Substitutions in a Nanobody Directed at a Ben and Cat Operon Transcriptional Regulator

A mostly helical surface poses a chemical problem: its backbone is largely hydrogen-bonded to itself, so a binder must fit a mixture of amide, acidic and nonpolar side chains without burying polar groups unpaired. Here the surface belonged to the Ben and cat operon transcriptional regulator from Blautia, possibly a single domain of it, and the binder was a 113-residue nanobody.

Target sequence: MDLKQLQYFVACAQTGSFSDATKVLYSTQPSVSKVIKSLEDTLGMQLFERLPRGIRLTVQGQKVYHYACRITNEIDVLENMASRRLLTVKYKL

Starting nanobody: QVQLVESGGGLVQPGRSLRLSCAASGYTISNKPMAWYRQAPGKQRELVASITSDGNPGYADSVKGRFTISRDNGKNTVYLQMNSLKPEDTAVYYCNVVVTGYWGQGTQVTVSS

This is the structural model for those sequences.
């Protein structure tokens, strides 16, 4: 399980379709679909259910979504701290 | 402490225009992609438009050619220019920092004759 999988999951949950998730991720639908399938396999649970138009979180998906948003928010906080320090502390190999 | 505040909503007749604003405080949006969503009563929230940190926009098919997303990083604000409004555009419009839990409270747009 990695950050890309969680970011893609959050985007799919928020947009309500794999197609619209590509627009906020600047990715392709095959890539989005593969990443979501990989996450579901890793967690051993189905996160989305198919609708006639789009997708919706399952009950398990809703639980994962709450944690995924917390994780992405904390990564965002950490990245903001790093960005504030870019002027004084350089990125290193 | 992150706040996104949407404004500019209202009641307008079909064919008219509105400009929505999303002002961020406690958060700098200049390096972040931003998005507008909308939710009509009894419907799921849907993507309207997105914009990269560099200003590259994307649109839902239902609004393409009518709506324009833009950003002013100096004012820490994102805009949605909505032209040729239709009754089906009636919804609460929300601003979001892409792939985060940071959302605004929403602004109501009502298009009715």
């Amino acid at each position: 399980m990695d950050l890309k999988q969680l970011q893609y999951f959050v985007a799919c949950a928020q947009t309500g379709s794999f197609s619209d998730a590509t627009k906020v991720l600047y990715s392709t639908q095959p890539s989005v679909s593969k990443v979501i399938k990989s996450l579901e396999d890793t967690l051993g649970m189905q996160l989305f259910e198919r609708l006639p138009r789009g997708i919706r979180l399952t009950v398990q998906g809703q639980k994962v979504y709450h944690y995924a948003c917390r994780i992405t928010n904390e990564i965002d906080v950490l990245e903001n701290m790093a960005s504030r320090r870019l002027l004084t502390v350089k990125y290193k190999l | 402490q992150v706040q996104l505040v949407e404004s500019g909503g209202g009641l307008v007749q079909p064919g008219r225009s509105l400009r929505l604003s999303c002002a961020a405080s406690g958060y700098t949006i200049s390096n972040k992609p931003m998005a507008w969503y909308r939710q009509a009563p009894g419907k799921q929230r849907e993507l309207v438009a997105s914009i990269t940190s560099d200003g590259n926009p994307g649109y839902a098919d239902s609004v393409k050619g009518r709506f324009t997303i833009s950003r002013d990083n100096g004012k820490n604000t994102v805009y949605l220019q909505m032209n040729s409004l239709k009754p089906e555009d009636t919804a609460v419009y929300y601003c979001n920092v892409v792939v985060t839990g940071y959302w605004g409270q929403g602004t109501q747009v009502t298009v009715s004759s």

All structures and changes in binding came from computation, and none was measured in the laboratory. Residues are numbered sequentially along each chain, without an antibody numbering scheme.

In the starting model, the nanobody's first binding loop, CDR1, faced the target's acidic Asp76 and Glu79. CDR2 met target Lys23, Val24 and the loop residue Tyr26, while CDR3 lay between the helices bearing Gln7 and Asn73. Framework side chains also touched the target. Each step altered the best design so far, the incumbent, and was compared with it.

1. Against the incumbent, Y27F/K32Q was predicted to leave a far poorer binder. In CDR1, Tyr27 had hydrogen-bonded to target Asp76, and Lys32 had formed salt bridges with Asp76 and Glu79. The variant could not be placed reliably on the target. Removing both hydroxyl and charge plausibly deprived these acids of partners, though the losses could not be separated.

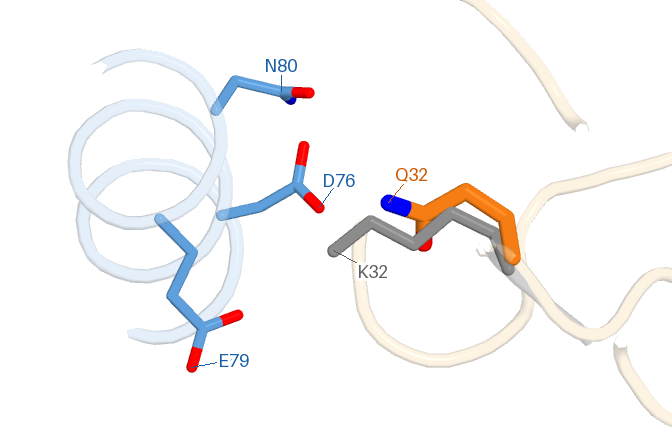
K32Q laid onto the earlier pose near target Asp76, Glu79 and Asn80, with the old side chain gray, the new one orange and target residues blue. Here and below, any dashes link polar atoms that lie close in one sampled model; the text follows the consensus of the predictions, so the two can differ.

2. When T52W/T100R was applied, modelled binding weakened. Trp52 in CDR2 spread across target residues Lys23 to Tyr26 but lost threonine's backbone hydrogen bond to Tyr26. Arg100 in CDR3 gained a salt bridge to target Asp76, while binder Lys32 lost its own, and binder Ser50 lost its bond to Tyr26. The larger side chains apparently gained contacts at the expense of existing ones.

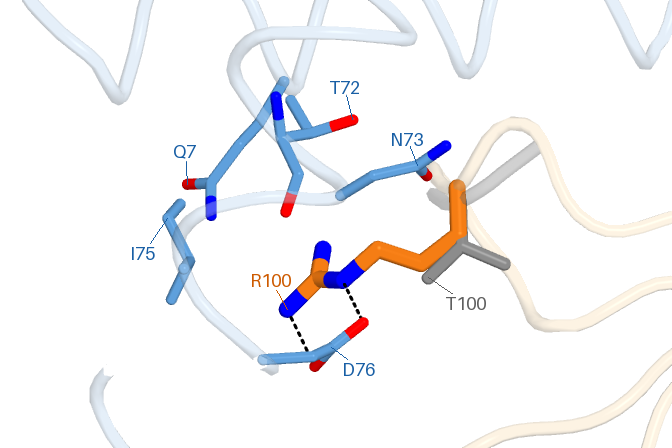
T100R with target Thr72, Asn73 and Asp76.

3. Once the binder acquired Y27T/Y102Q, the computed complex was much less stable. Tyr27 in CDR1 had lain against target Asp76, and Tyr102 in CDR3 against Asn73 on the same helix. No dependable pose emerged without them. The smaller polar replacements may have covered this helix too poorly, but either could have been responsible.

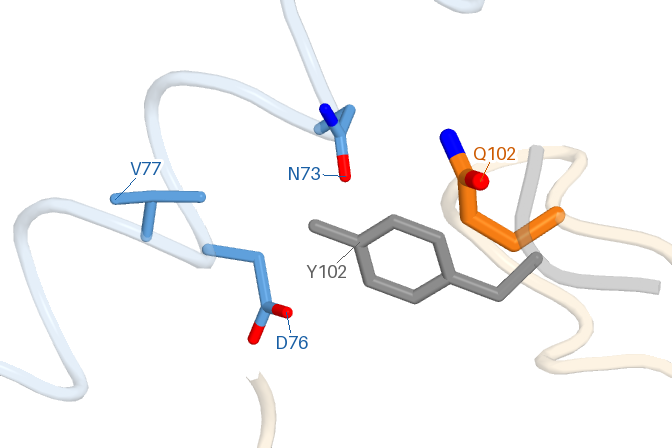
Y102Q with target Asn73, Asp76 and Val77.

4. The predicted effect of T52M/N56F on binding was detrimental. In CDR2, Met52 still rested against target Tyr26 but lacked the backbone bond to it, and Phe56 found no lasting contact where asparagine had grazed that residue. Binder Ser50 again lost its bond to Tyr26. Added hydrophobic bulk seemed a poor exchange for these polar contacts.

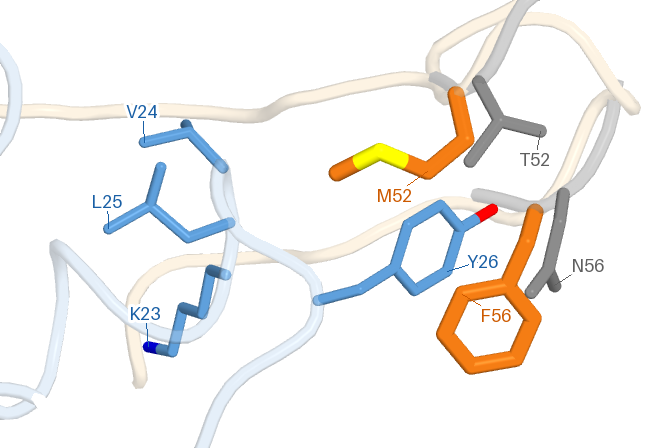
T52M/N56F with target Lys23, Val24, Leu25 and Tyr26.

5. The modelled interaction between the target and the T52P/G101R variant was essentially unaffected. Pro52 in CDR2 kept the packing on target Tyr26 without the backbone bond. Arg101 in CDR3 preserved glycine's backbone bond to target Asn73 and added packing there, and binder Val99 gained contact with Ala11 and Thr72. Gains and losses may have cancelled, and the incumbent stayed.

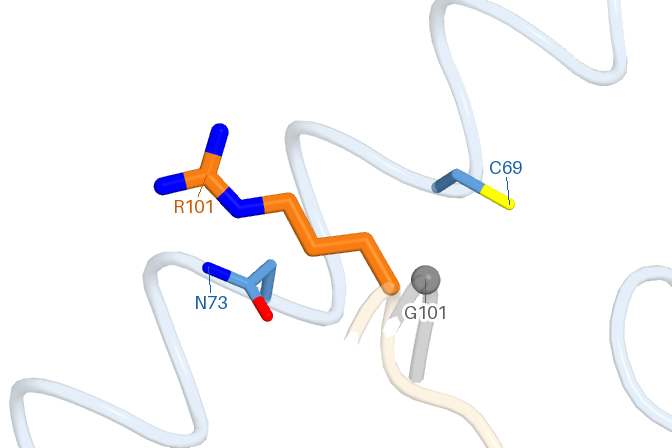
G101R with target Cys69 and Asn73.

6. Against the incumbent, T100S was predicted to give a poorer binder. Serine retained this CDR3 position's backbone bond to target Gln14, yet binder Val99 lost its bond to Thr72, and Ser50 its bond to Tyr26. The missing methyl group was the only change, which suggested that threonine's branching helped to hold the loop in position.

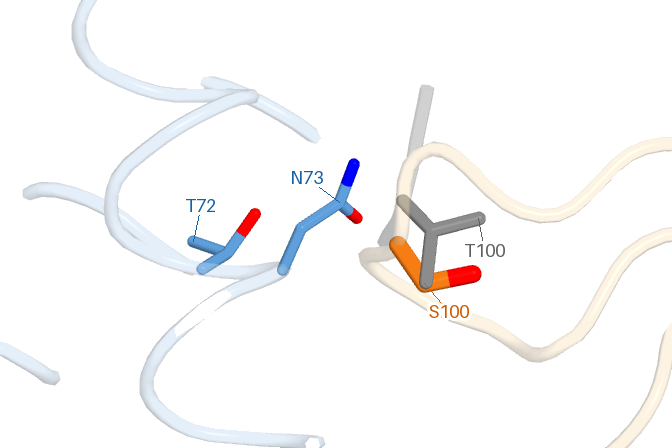
T100S with target Thr72 and Asn73.

7. When V99E/T100D was applied, predicted binding weakened sharply. In CDR3, Val99 had nestled against target Gln7 and Val10, and Thr100 had bonded through its backbone to Gln14. The variant had no trustworthy placement. Carboxylates are costly to bury, and near target Asp76 they may also have been repelled.

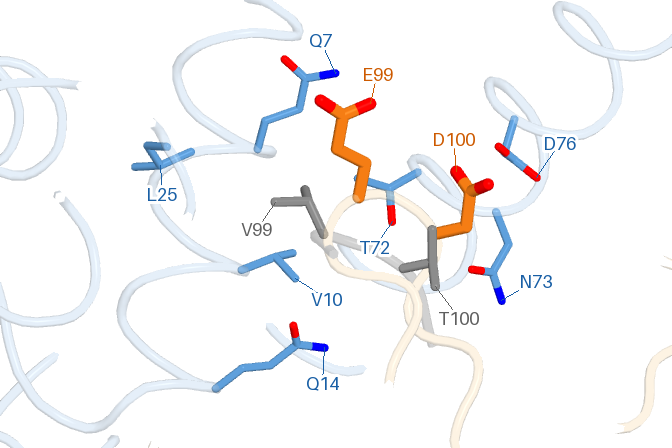
V99E/T100D laid onto the earlier pose near target Gln7, Val10, Gln14 and Asp76.

8. With T52N, the computed complex was about as stable as before. Asparagine, small and polar like threonine, kept both the backbone bond and the packing on target Tyr26. Its CDR2 neighbor Asn56 gained a backbone bond to the same residue, without evident benefit, so the substitution was not retained at this step.

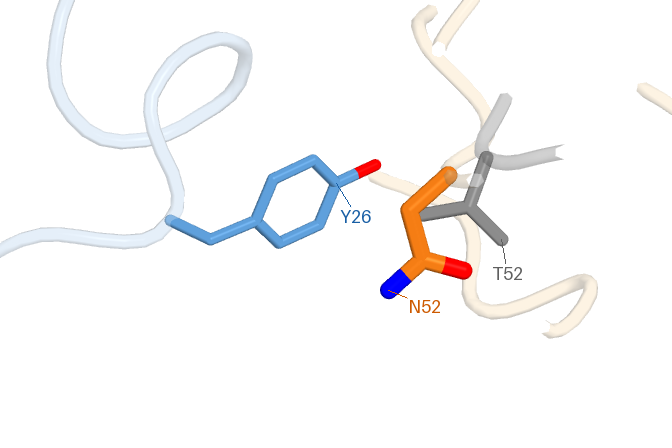
T52N with target Tyr26.

9. The predicted effect of V99S on binding was strongly favorable. Serine gave up valine's packing on target Val10 but hydrogen-bonded to the backbone of Gln7, while keeping this CDR3 position's own backbone bond to Thr72. Binder Tyr102 gained a bond to the Asn73 backbone, and Asn56 one to Tyr26. A small hydroxyl probably satisfied a backbone group that valine could only cover. This variant became the incumbent.

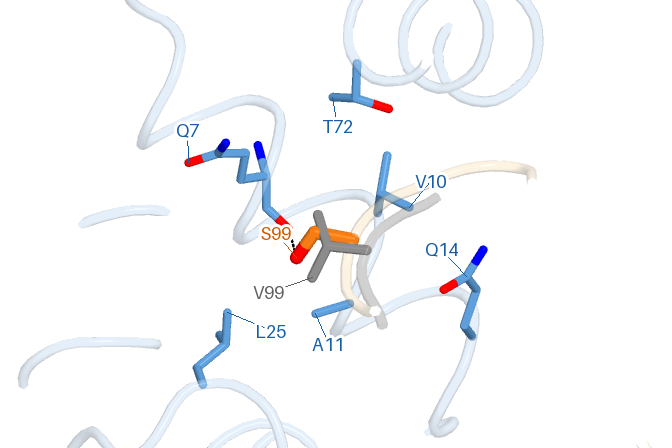
V99S with target Gln7, Val10, Ala11 and Thr72.

10. The modelled interaction between the target and the P33T/T52N variant benefited. In CDR1, Pro33 had made no consistent contact, whereas Thr33 packed against target Tyr26. Asn52 preserved threonine's contacts, and binder Ser50 added a backbone bond to Tyr26. The earlier neutrality of T52N pointed toward Thr33, although that substitution was never tested alone. Both were carried forward with Ser99.

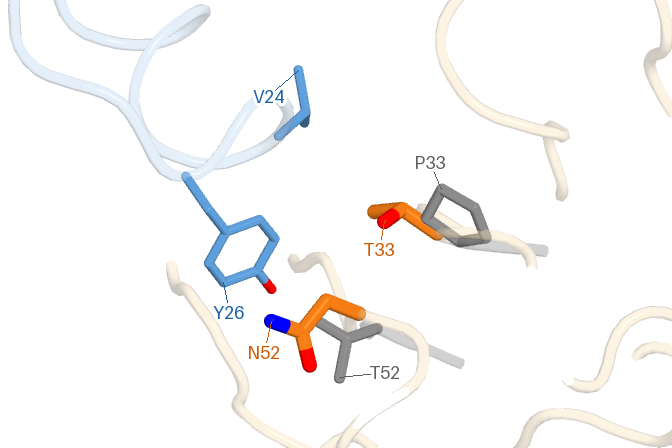
P33T/T52N with target Val24 and Tyr26.

11. Against the new incumbent, Y59R/N96Y was predicted to leave a far poorer binder. Tyr96 in CDR3 bonded to and packed on target Gln14, which asparagine had only brushed, and binder Asp61 gained a salt bridge to Lys23. However, Arg59 in CDR2 lost tyrosine's backbone bond to Lys23, and binder Thr33, Leu47 and Ser50 lost packing along the Lys23 to Tyr26 segment. That loosening probably outweighed the gains.

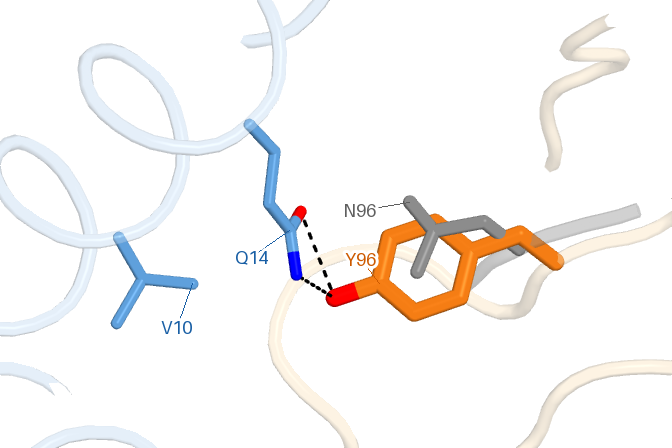
N96Y with target Val10 and Gln14.

12. When S50F/N96R was applied, modelled binding weakened greatly. Phe50 in CDR2 packed on target Lys23, Val24 and Tyr26 but forfeited serine's hydrogen bonds. Arg96 in CDR3 engaged target Gln14, while framework Tyr37 lost contact with it, and binder Leu47 and Tyr59 lost their hold on Lys23. Either enlarged side chain may have pushed the surfaces apart.

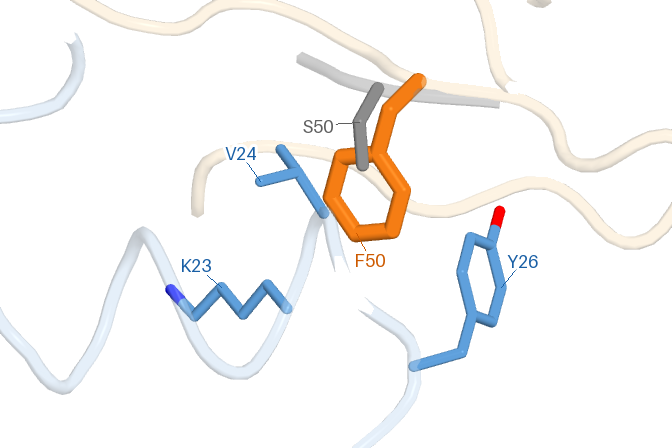
S50F with target Lys23, Val24 and Tyr26.

13. Once the binder acquired V98I, the computed complex was much less stable. Isoleucine packed on target Val24 just as valine had at this CDR3 position, so the contacts did not explain the result. A space too tight for an extra methylene group was one possibility.

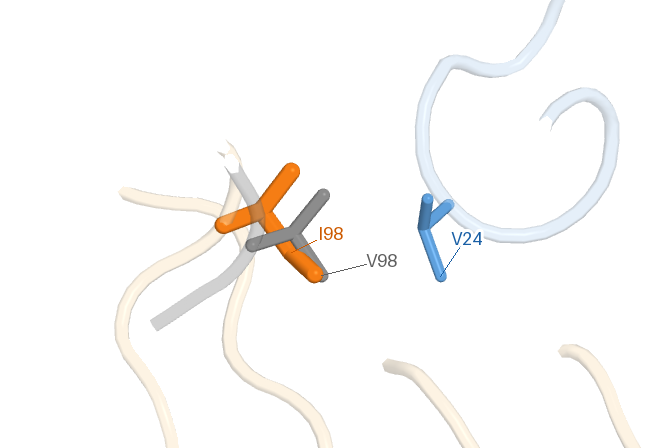
V98I with target Val24.

14. The predicted effect of S99P/G101P on binding was severely detrimental. In CDR3, Pro99 packed on target Gln7, Val10 and Ala11 but lost serine's bonds to Gln7 and Thr72, and Pro101 lost glycine's bond to Asn73. Proline has no backbone NH and restricts loop shape, which probably mattered where so much contact ran through the backbone.

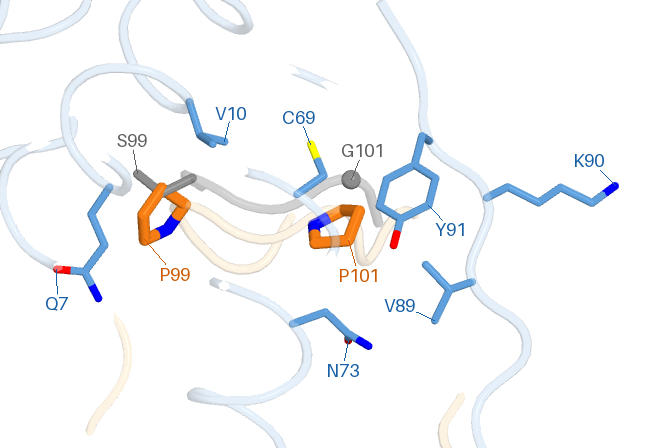
S99P/G101P with target Gln7, Val10, Cys69 and Asn73.

15. The modelled interaction between the target and the K32P/G101P variant suffered heavily. Pro32 in CDR1 abandoned the salt bridges to target Asp76 and Glu79. Pro101 in CDR3 touched Asn73 without the backbone bond, and binder Tyr102 bonded to that residue's side chain instead of its backbone. Both prolines removed polar contacts, so neither could be singled out.

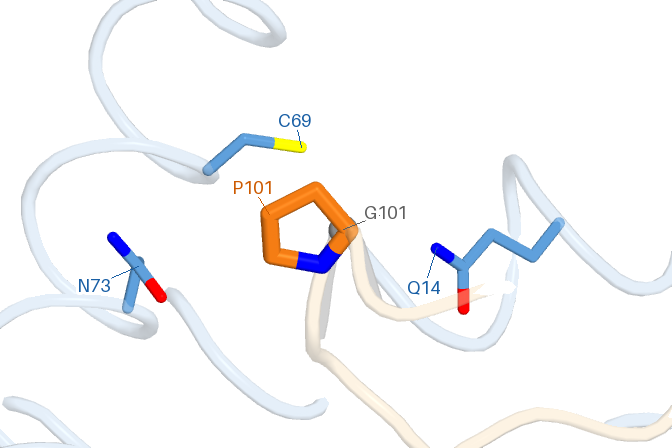
G101P with target Gln14, Cys69 and Asn73.

16. Against the incumbent, P57I/S99N was predicted to give a far poorer binder. Ile57 in CDR2, like proline, only skimmed target Tyr26. Asn99 in CDR3 kept the backbone bond to Thr72 but lost serine's bond to the Gln7 backbone. Binder Thr33 and Tyr102 also lost contacts. Polarity alone seemed insufficient at position 99, although replacing Pro57 may also have disturbed CDR2.

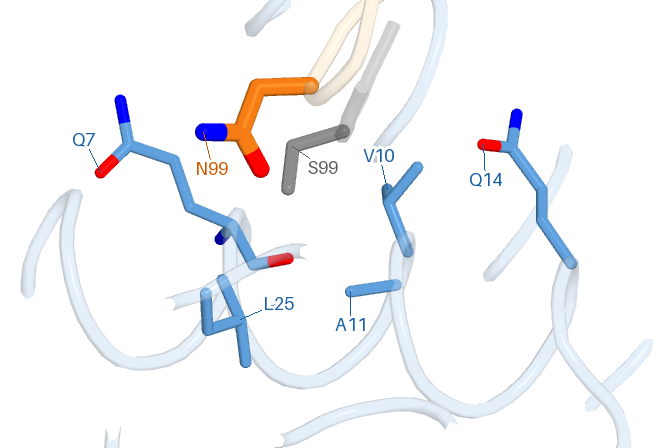
S99N with target Gln7, Val10, Ala11 and Gln14.

17. When G26Y/G101K was applied, predicted binding weakened sharply. The new tyrosine in CDR1 scarcely reached target Arg84, where glycine had made no contact. Lys101 in CDR3 packed on target Asn73 but lost the backbone bond, and binder Tyr102 let go of Asn73. Arginine had preserved that bond in step 5, on an earlier design, so its loss was a likelier explanation than size or charge alone.

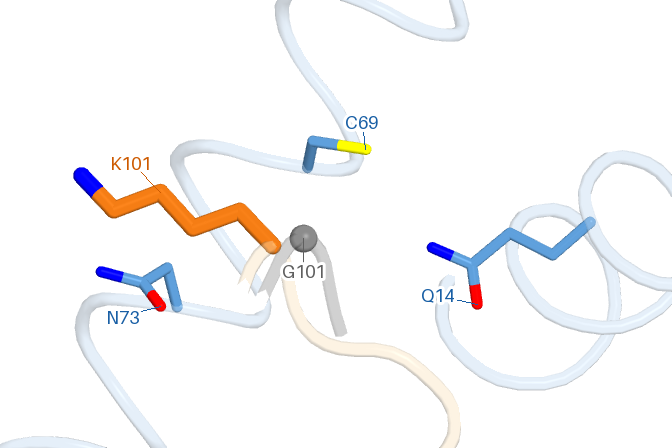
G101K with target Gln14, Cys69 and Asn73.

18. With K32R, the computed complex was about as stable as before. Arginine maintained the CDR1 salt bridges to target Asp76 and Glu79, adding packing and a bond to the Asp76 backbone. The positive charge apparently counted for more than these extra contacts, and lysine was kept.

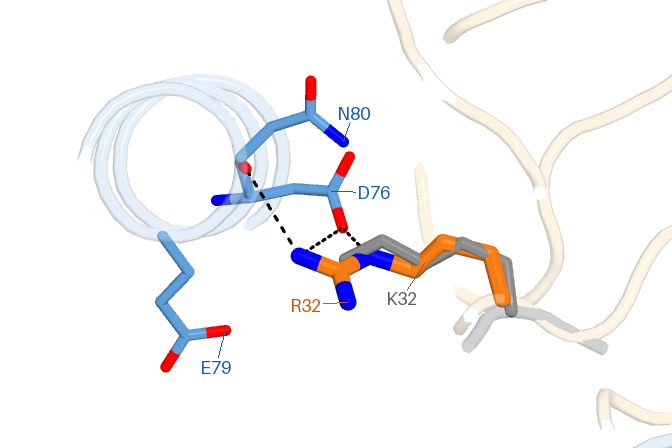
K32R with target Asp76, Glu79 and Asn80.

19. The predicted effect of G26Y/N56L on binding was neutral. The CDR1 tyrosine lay at the margin, lightly touching target Asn80 and Arg84. Leu56 in CDR2 retained the backbone bond to target Tyr26 and added packing on it. The incumbent stayed, and the tolerance of G26Y here implicated G101K in step 17.

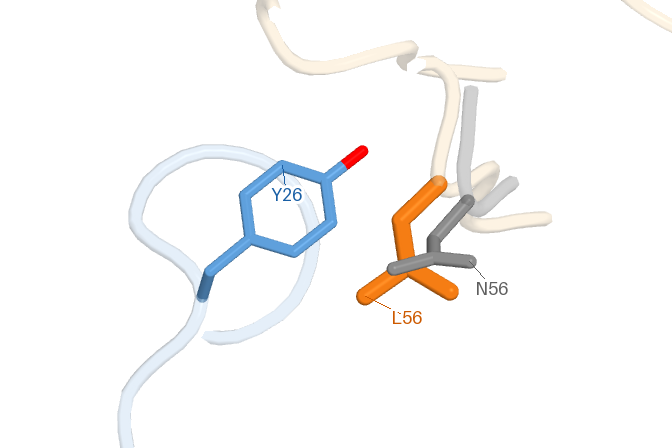
N56L with target Tyr26.

The best design was therefore that of step 10, carrying P33T/T52N/V99S. It was predicted to bind far better than the starting nanobody, with a confidently modelled interface.

Final nanobody: QVQLVESGGGLVQPGRSLRLSCAASGYTISNKTMAWYRQAPGKQRELVASINSDGNPGYADSVKGRFTISRDNGKNTVYLQMNSLKPEDTAVYYCNVVSTGYWGQGTQVTVSS

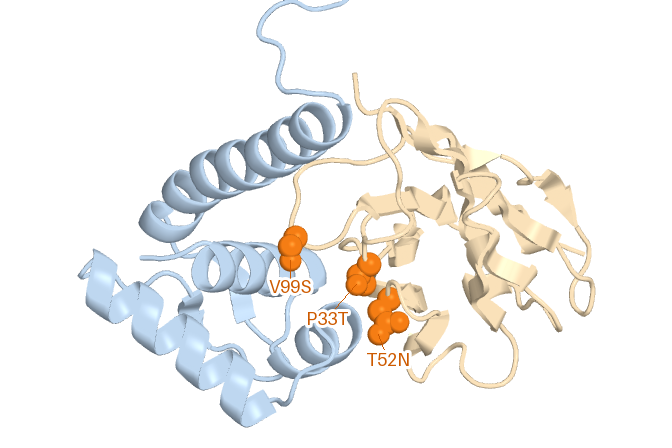
The final complex, with the target pale blue, the binder pale orange and side chains that differ from the start shown as orange spheres.

For this target, the predictions favored a closely fitted CDR3 with its backbone free to hydrogen-bond: Val98 against target Val24, a small hydroxyl at position 99 for the Gln7 backbone, branched Thr100 bonding to Gln14, and a residue at 101 that, like glycine, kept the bond to Asn73. Along the target helix from Asn73 to Asn80, they favored lysine or arginine at binder position 32 and retention of Tyr27 and Tyr102. Around target Tyr26 they favored compact polar residues, namely Thr33, Ser50 and asparagine or threonine at 52. Binder Tyr59 and framework Leu47 held target Lys23, while framework Tyr37 and Trp103 covered Gln14.

The predictions argued against isoleucine at 98 and serine at 100. With less certainty, because these substitutions came in pairs, they also argued against acids or prolines in CDR3, loss of the charge at 32, and bulky residues at 50, 52 or 96. Added contacts generally failed to improve predicted binding when they displaced existing hydrogen bonds.